# Editing an antibody Fv against ubiquitin-related modifier 1

The target was ubiquitin-related modifier 1 from Laurasiatheria: MAAPLSVEVEFGGGAELLFDGVKKHQVTLPGQEEPWDIRSLLVWIKKNLLKERPELFIQGDSVRPGILVLVNDADWELLGELDYQLQDQDSILFISTLHGG

The starting Fv, with its heavy chain (HC) and light chain (LC) each numbered sequentially, was: VH: EVQLVESGGGLVQPGGSLRLSCAASGFTFSIFSMNWVRQAPGKGLEWVGEILSRLGVITTHYAESVKGRFTISRDDSKNSLYLQMNSLKTEDTAVYYCARGPIVVGNVRYYSTAFDPWGQGTTVTVSS VL: DIVMTQTPLSLSVTPGQPASISCKSSQSLLDSDGDNLLNWVLQKPGQSPQRLIYEASDRASGVPDRFSGSGSGTDFTLKISRVEAEDVGVYYCMQIYDGSTFGQGTKLEIK

Predicted complex (target, then binder):
């Protein structure tokens, strides 16, 4: 049983447009059987925050190519990507690196 | 924990040279622009310059007061930022800070990290 | 170079009272995405600078909500709703639109 977590989720580089232009989100994740990881966070974000066109943010069980993911200012690639287990007060930043229209 | 630690300050005569270092930890150094800022005794903050890597190309930008005399470089494999100071003047006497800048990826700059954090500073004294 | 002008340069405030600092830039700091590229930085006595506000109005992590930034283009304001003793120091605005430049600083003291 994983405890509830408070995390900050932030969107940038234009990704915030998929979230009604809101960049910073203070998120309270409820307790659940499985530990919260980035994979389950993305499911939660899709259900609770994403306002339009989910294919522009999520592809499969991960982020769309061209979205950089930082956990506490470190590239998630260094932390296990989708399998990184969230800690209370983590800061997760999703940056779209789209190259124009 | 994100940390920046400057070193290499000291006493140098006018016309001399000095190289400062800034050791970074706790973040993915290579995707951030980095800055040097100085503060002369009893004076305000003065930006010295910026260095960033964009699409593999190192770009620097300098304040006019140091252009041609100071060179900013970085070694991403060592998480280190450097300031080479040549032709030093008494006016260059200051505490030198490194500060983390915006995230830079491709053509995108993300400013939530701009000038946060700052190091503790290293003192350079240029005196005869 | 973009010139940053702060007023006042010195401010003496009774604890619990509000404070306000103005910052004007010689040109617009508004970028093409609609973001104002202006930071507010505090240097407490004997300490390194620390960022308070980025993009004119966004508080940095850990900054109390009694600090607020506002303004756009060329005119910006930092407000402290209720000054506390720990707020003493020198406040700088700084532009990050083209290189960076700082205002002259505003020294805040408790009277």
């Amino acid at each position: 049983m994983a405890a509830p977590l408070s995390v900050e989720v932030e969107f940038g580089g234009g990704a915030e447009l998929l979230f009604d232009g809101v960049k910073k989100h203070q998120v309270t994740l409820p307790g659940q059987e499985e530990p919260w990881d980035i994979r389950s966070l993305l499911v939660w974000i899709k259900k609770n925050l994403l306002k339009e066109r989910p294919e522009l943010f999520i592809q499969g069980d991960s982020v769309r190519p061209g979205i950089l993911v930082l956990v506490n200012d470190a590239d998630w690639e260094l932390l296990g990507e989708l399998d990184y287990q969230l800690q209370d007060q983590d800061s997760i930043l999703f940056i779209s690196t789209l190259h124009g229209g | 924990e994100v940390q920046l630690v400057e070193s290499g300050g000291g006493l140098v005569q006018p016309g001399g040279s000095l190289r400062l270092s800034c050791a970074a930890s706790g973040f993915t150094f290579s995707i951030f622009s980095m800055n040097w800022v100085r503060q002369a005794p009893g004076k305000g903050l003065e930006w010295v310059g910026e260095i960033l890597s964009r699409l593999g190309v190192i770009t620097t930008h300098y304040a006019e007061s140091v252009k041609g005399r100071f060179t900013i470089s970085r070694d991403d494999s060592k998480n280190s930022l450097y300031l080479q100071m040549n032709s030093l003047k008494t006016e260059d006497t200051a505490v030198y800070y490194c500060a983390r800048g915006p995230i830079v990826v491709g053509n995108v700059r993300y400013y939530s990290t701009a000038f946060d954090p700052w190091g503790q500073g290293t003192t350079v004294t240029v005196s005869s | 170079d973009i010139v940053m002008t702060q007023t006042p340069l010195s401010l003496s405030v009774t604890p619990g009272q509000p404070a306000s600092i103005s910052c004007k830039s010689s040109q617009s700091l508004l970028d093409s995405d609609g973001d104002n590229l202006l930071n507010w930085v505090l240097q407490k006595p004997g300490q390194s600078p620390q960022r308070l506000i980025y993009e004119a109005s966004d508080r940095a992590s850990g900054v109390p909500d009694r600090f607020s930034g506002s303004g756009s283009g060329t005119d910006f304001t930092l407000k402290i709703s209720r000054v506390e003793a720990e707020d003493v120091g020198v406040y700088y605005c700084m532009q990050i639109y083209d290189g960076s430049t700082f205002g002259q600083g505003t020294k805040l003291e408790i009277k």

All structures and binding outcomes here are computed predictions, with no experimental measurements behind them.

## Trial 1: LC Ala60Ser + Gly99Leu

LC Ala60Ser + Gly99Leu left computed binding about the same, so the starting design remained the template, the running best on which edits were made. Neither position 60 in CDR-L2 nor 99 in CDR-L3 held a steady target contact before or after, which probably explained the indifference to an added hydroxyl and a larger side chain.

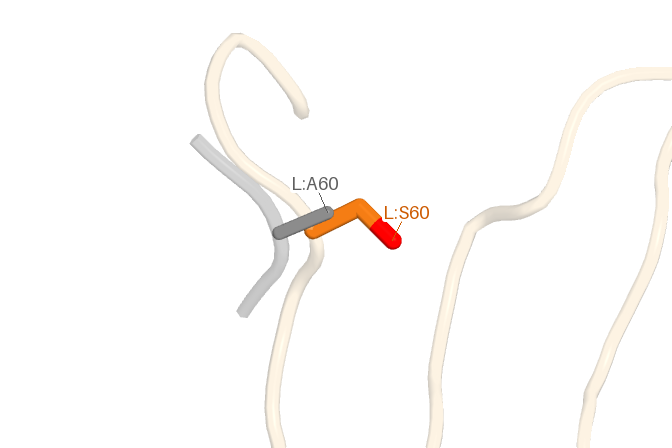
LC Ala60Ser, with the old side chain gray and the new one orange; target residues, blue in close-ups, are too distant to appear. Here and below, any dashes link polar atoms that lie close in one sampled model; the description keeps to bonds found in a majority of the models.

## Trial 2: LC Tyr97Leu

LC Tyr97Leu was predicted to be tolerated, but brought no gain and was not kept. Neither the aromatic ring nor its aliphatic replacement engaged the target consistently from this CDR-L3 position.

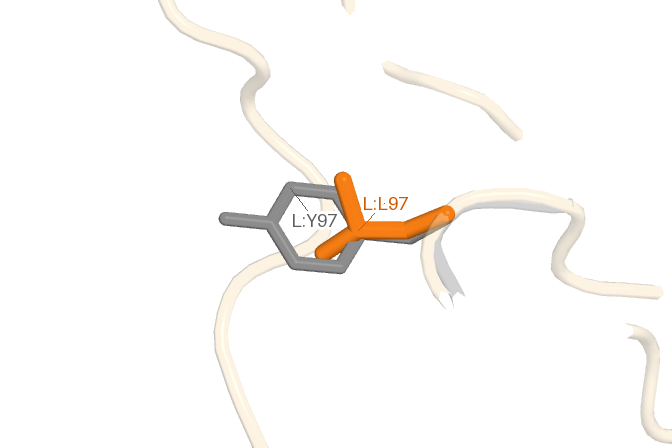
LC Tyr97Leu, with the old binder laid onto the new pose and no target residue near enough to draw.

## Trial 3: HC Phe32His + Ser112Arg

Predicted affinity fell with HC Phe32His + Ser112Arg. In the template, Phe32 of CDR-H1 grazed target Asp73, and Ser112 of CDR-H3 grazed target Glu10. Histidine and arginine might seem suitable partners for acids, yet the variant could not be placed confidently on the target. Crowding by arginine or loss of the phenyl ring could have been responsible.

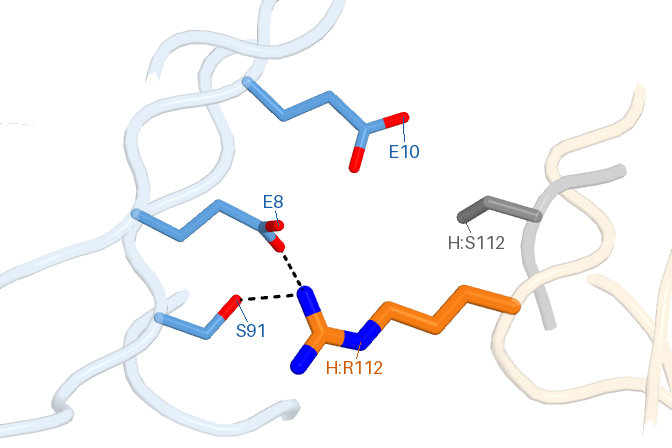
HC Ser112Arg beside target Glu8, Glu10 and Ser91.

## Trial 4: HC Tyr110Gly

HC Tyr110Gly was predicted to impair binding. This CDR-H3 tyrosine had hydrogen-bonded to target Glu10 and rested against the target's strand residues Glu10, Leu93 and Ile95. A ring tipped with a hydroxyl suits such a mixed acidic and nonpolar surface. Glycine offered neither feature, a likely reason that no reliable pose emerged.

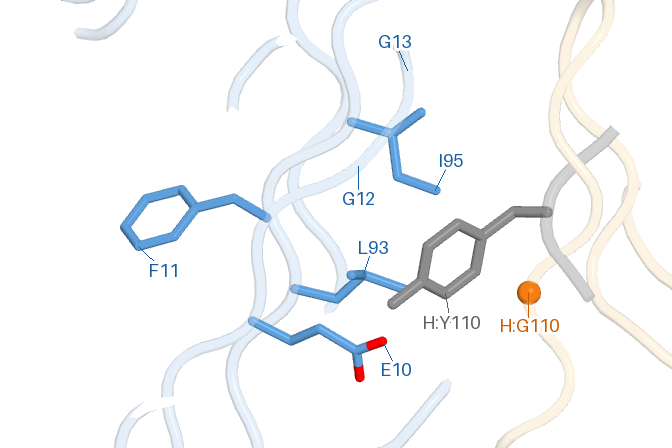
HC Tyr110Gly among target Glu10, Gly12, Leu93 and Ile95.

## Trial 5: HC Ile31Leu + LC Tyr54Val

Computed binding went up with HC Ile31Leu + LC Tyr54Val, and the variant became the template. In CDR-H1, Ile31 had leaned on target Leu70, whereas Leu31, branched farther from the backbone, met target Leu68 instead. The LC framework tyrosine had lain against target Lys24 and hydrogen-bonded to it; valine made no lasting contact. A better hydrophobic fit at HC 31 was plausible, but this trial could not apportion the gain.

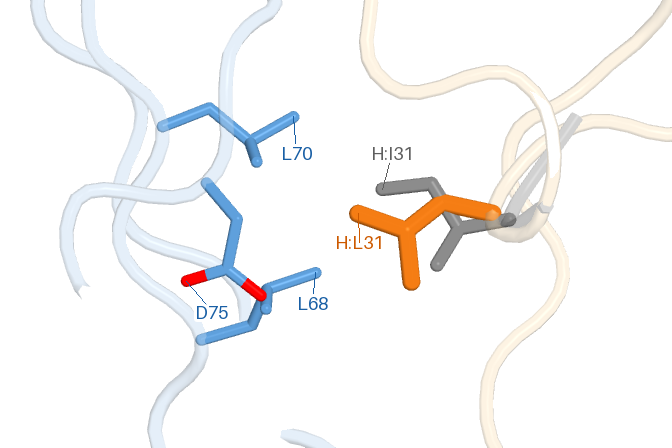
HC Ile31Leu with target Leu68, Leu70 and Asp75.

## Trial 6: HC Arg100Tyr

Predicted binding was far weaker after HC Arg100Tyr. The CDR-H3 arginine had formed a salt bridge with Asp73 in a target loop, and the variant had no dependable binding pose. Tyrosine can donate a hydrogen bond but cannot balance a carboxylate's charge, so the lost ion pair was the likely cause.

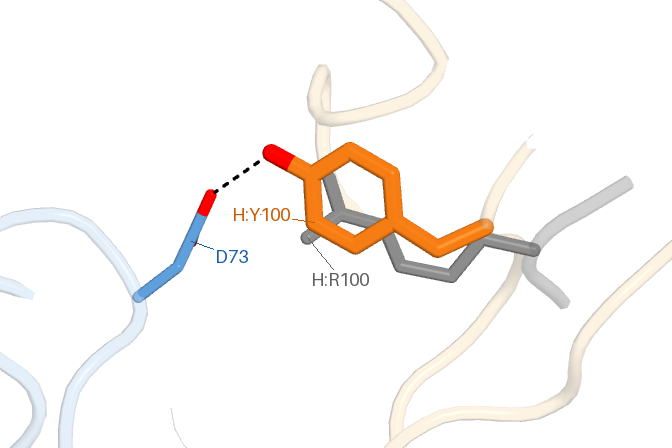
HC Arg100Tyr next to target Asp73.

## Trial 7: HC Arg54Leu + Asn107Gly

HC Arg54Leu + Asn107Gly was predicted to be severely damaging. Neither Arg54 in CDR-H2 nor Asn107 in CDR-H3 had steadily touched the target, yet the variant's placement became uncertain. The contacts did not explain this result.

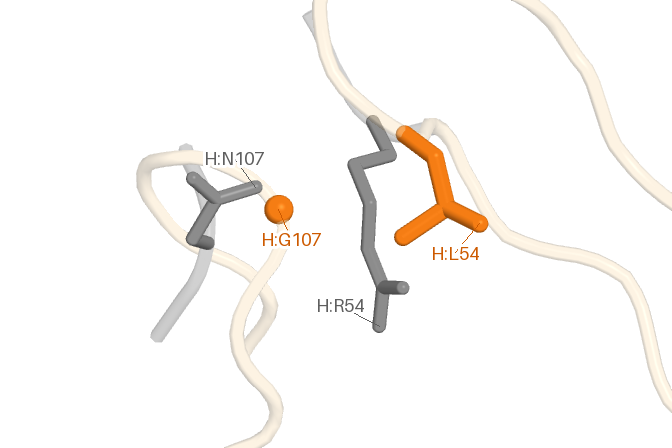
HC Arg54Leu + Asn107Gly, laid onto the earlier design's pose, with no target residue close enough to show.

## Trial 8: HC Arg54Leu + Ile58Val

With HC Arg54Leu + Ile58Val, computed binding went down. Both CDR-H2 positions lacked stable target contacts before and after, leaving no direct explanation. Arg54Leu had now appeared in two unfavorable pairs, which made it suspect without isolating its effect.

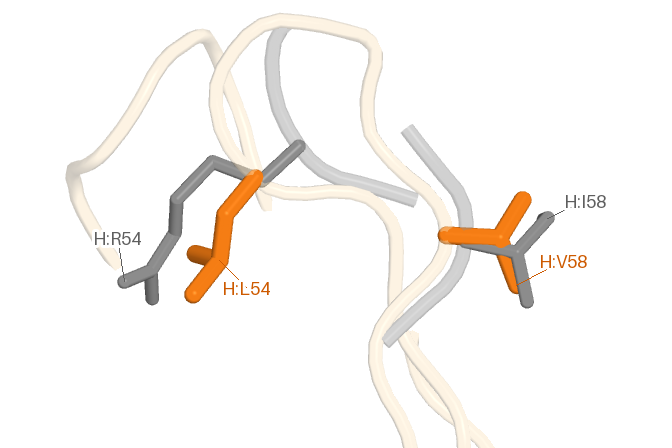
HC Arg54Leu + Ile58Val, with the old binder laid onto the new pose and no target residue in drawing range.

## Trial 9: HC Thr28Lys + Leu31Met

Predicted affinity fell sharply with HC Thr28Lys + Leu31Met. Thr28 in CDR-H1 had shared a main-chain hydrogen bond with target Asp73, and had nestled against target Asp75 while hydrogen-bonding to its backbone. HC Leu31 had met target Leu68. No convincing pose was found for the variant. Longer, more flexible side chains may have disturbed this close fit, even though lysine's charge complemented the acidic loop.

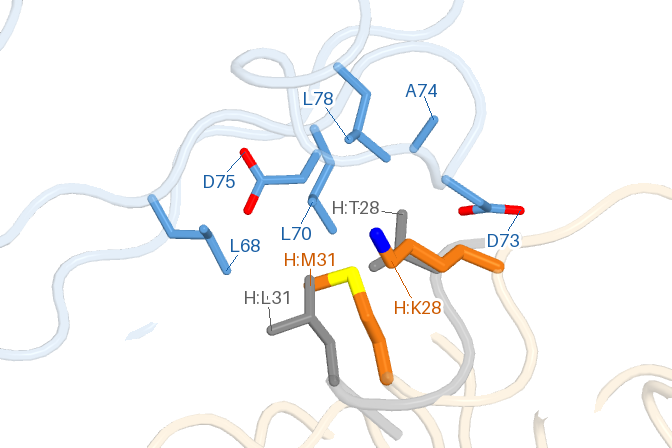
HC Thr28Lys + Leu31Met facing target Leu68, Leu70, Asp73 and Asp75.

## Trial 10: HC Val105Lys + Val108Pro

HC Val105Lys + Val108Pro, both in CDR-H3, made predicted binding weaker. Val105 had sat against target Thr97, whereas lysine only brushed target Leu68. Pro108 settled on target Leu98, replacing valine's faint contact with target Gly13 and Ser96. The unedited HC Ile103 also lost its contact with target Leu70, suggesting that the loop had shifted at a cost the new proline contact did not repay.

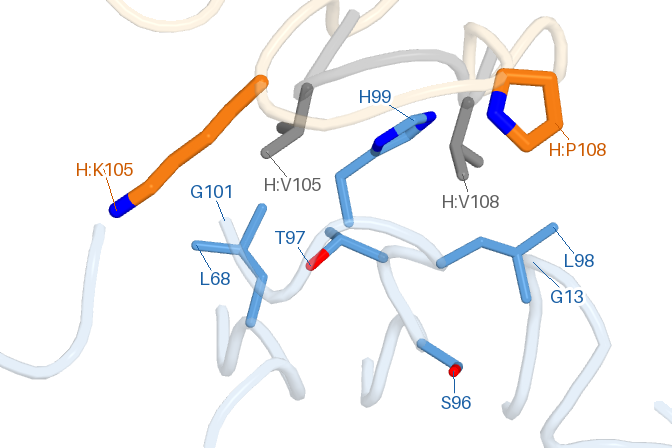
HC Val105Lys + Val108Pro near target Gly13, Leu68, Ser96, Thr97 and Leu98.

## Trial 11: HC Asn107Gly

On its own, HC Asn107Gly was predicted to impair binding. Neither residue held on to the target, so contacts gave no reason; glycine may have loosened CDR-H3. The loss was smaller than in trial 7, consistent with an additional penalty there from HC Arg54Leu.

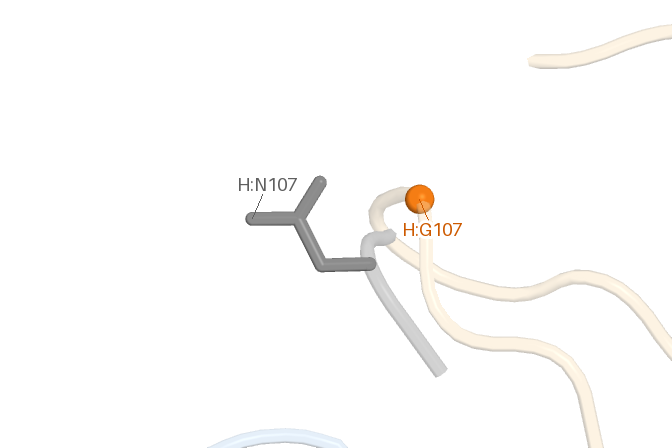
HC Asn107Gly, with no target residue close enough to draw.

## Trial 12: HC Ser112Gly

Predicted affinity rose with HC Ser112Gly, which was carried into the template. Serine's marginal contact with target Glu10 disappeared, and glycine formed no steady replacement, so new contacts did not account for the gain. The position may have favored minimal bulk or a backbone shape accessible to glycine, an inference compatible with the loss when arginine was included in trial 3.

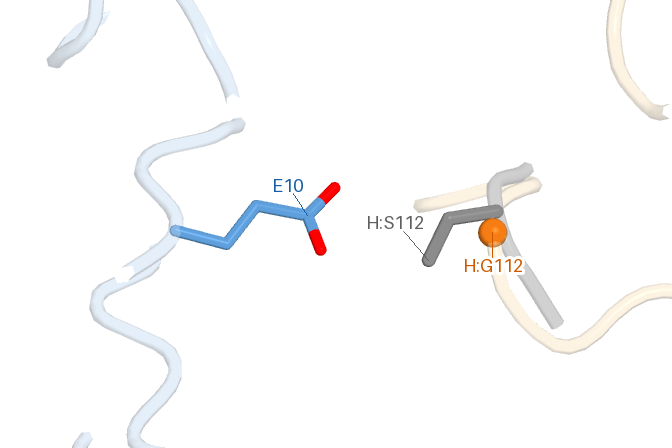
HC Ser112Gly near target Glu10.

## Trial 13: HC Leu31Ile

The reversion HC Leu31Ile sent computed binding down, and leucine stayed. The side chain's contact moved from target Leu68 back to Leu70. Because these isomers have similar size and hydrophobicity, the preference probably reflected shape. This isolated a benefit of HC Leu31 in the current template, while the effect of LC Tyr54Val remained unresolved.

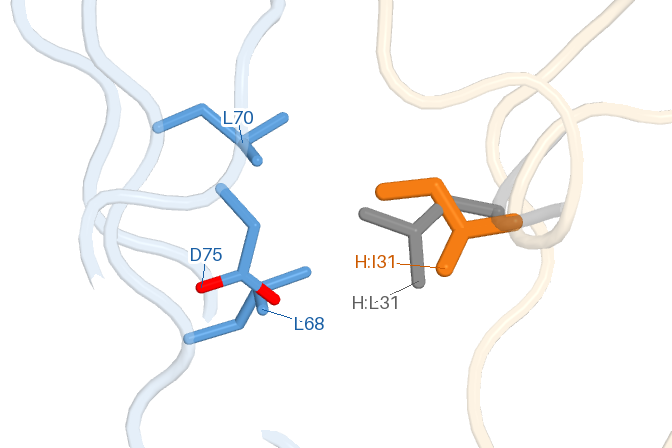
HC Leu31Ile with target Leu68, Leu70 and Asp75.

## Trial 14: HC Phe27Tyr

Predicted binding was essentially unchanged by HC Phe27Tyr, and the template kept phenylalanine. Either ring lay against target Asp73 from CDR-H1. The added hydroxyl gained no hydrogen bond to the target, so the shared ring appeared to supply the contact.

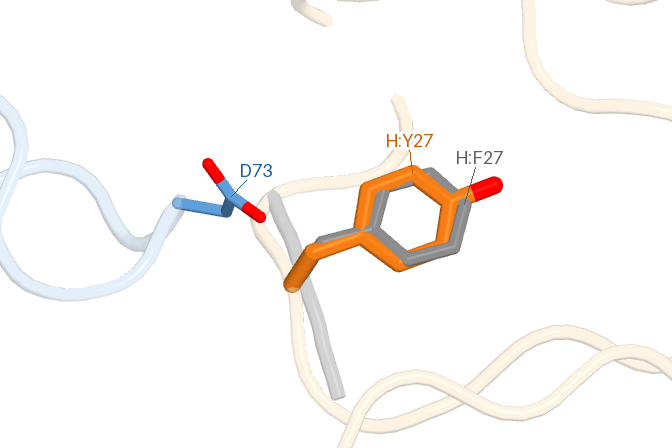
HC Phe27Tyr beside target Asp73.

## Trial 15: HC Thr28Val + Arg100Tyr

Computed binding dropped steeply with HC Thr28Val + Arg100Tyr. In the template, Thr28 hydrogen-bonded to the target backbone at Asp73 and Asp75, and Arg100 paired with the charge of Asp73; the variant yielded no trustworthy pose. Valine preserved threonine's shape without its hydroxyl, but Arg100Tyr alone had already caused a large loss, so the hydroxyl's worth could not be judged.

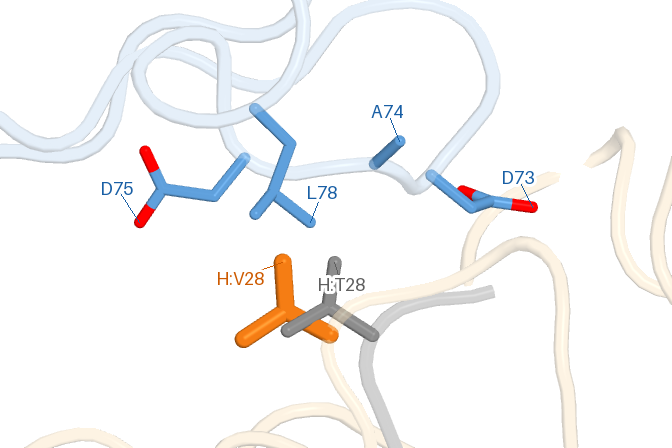
HC Thr28Val with target Asp73, Ala74, Asp75 and Leu78.

## Trial 16: HC Arg109Tyr + Thr113Ser

HC Arg109Tyr + Thr113Ser was predicted to be advantageous, and both CDR-H3 edits entered the template. Position 109 had no persistent target contact with either residue, and serine gave up threonine's glancing contact with target Asp73. The contacts left the gain unexplained. A better-seated loop was possible, but neither edit could be credited separately.

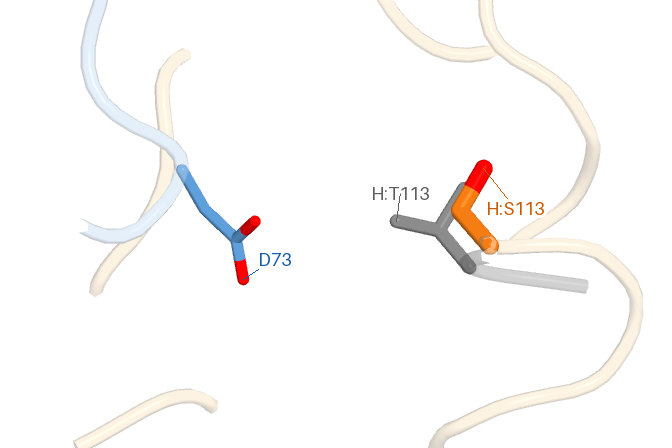
HC Thr113Ser near target Asp73.

## The resulting design

The best design came from trial 16 and carried HC Ile31Leu + Arg109Tyr + Ser112Gly + Thr113Ser with LC Tyr54Val. Its predicted binding was far stronger than that of the starting Fv, and its interface was modelled with moderate confidence.

Its sequence was: VH: EVQLVESGGGLVQPGGSLRLSCAASGFTFSLFSMNWVRQAPGKGLEWVGEILSRLGVITTHYAESVKGRFTISRDDSKNSLYLQMNSLKTEDTAVYYCARGPIVVGNVYYYGSAFDPWGQGTTVTVSS VL: DIVMTQTPLSLSVTPGQPASISCKSSQSLLDSDGDNLLNWVLQKPGQSPQRLIVEASDRASGVPDRFSGSGSGTDFTLKISRVEAEDVGVYYCMQIYDGSTFGQGTKLEIK

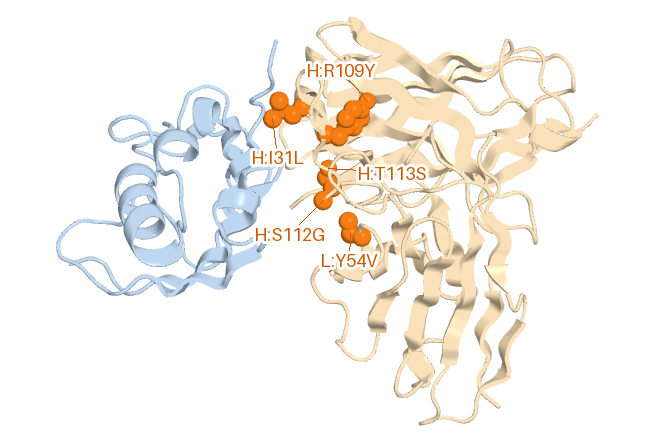
The whole final complex, with the target pale blue, the binder pale orange and side chains that differ from the start as orange spheres.

## What this target wants from a binder

The predictions favored a heavy chain that engaged both the target's acidic loop and its nonpolar strand residues. At target Asp73 and Asp75, that meant a positive charge from HC Arg100, an aromatic ring at HC 27 (phenylalanine or tyrosine), and the compact, hydrogen-bonding HC Thr28, although threonine was never replaced alone. On the strands, it meant leucine rather than isoleucine at HC 31, against target Leu68, and HC Tyr110 spanning target Glu10, Leu93 and Ile95.

Aliphatic side chains completed this surface, with HC Ile103 on target Ile95 and HC Val105 and Val108 on target Thr97. LC Asp35 and Glu55 formed salt bridges with target Lys23, though their importance was untested. The contact between LC Tyr54 and target Lys24 could be given up in a design that improved overall.

The predictions disfavored removing HC Arg100 or Tyr110, as well as the paired edits that put lysine at HC 28 or 105, arginine at HC 112, or leucine at HC 54. Residues with little direct contact also mattered: glycine was favored at HC 112 but disfavored at HC 107, so each CDR-H3 position had to be judged individually.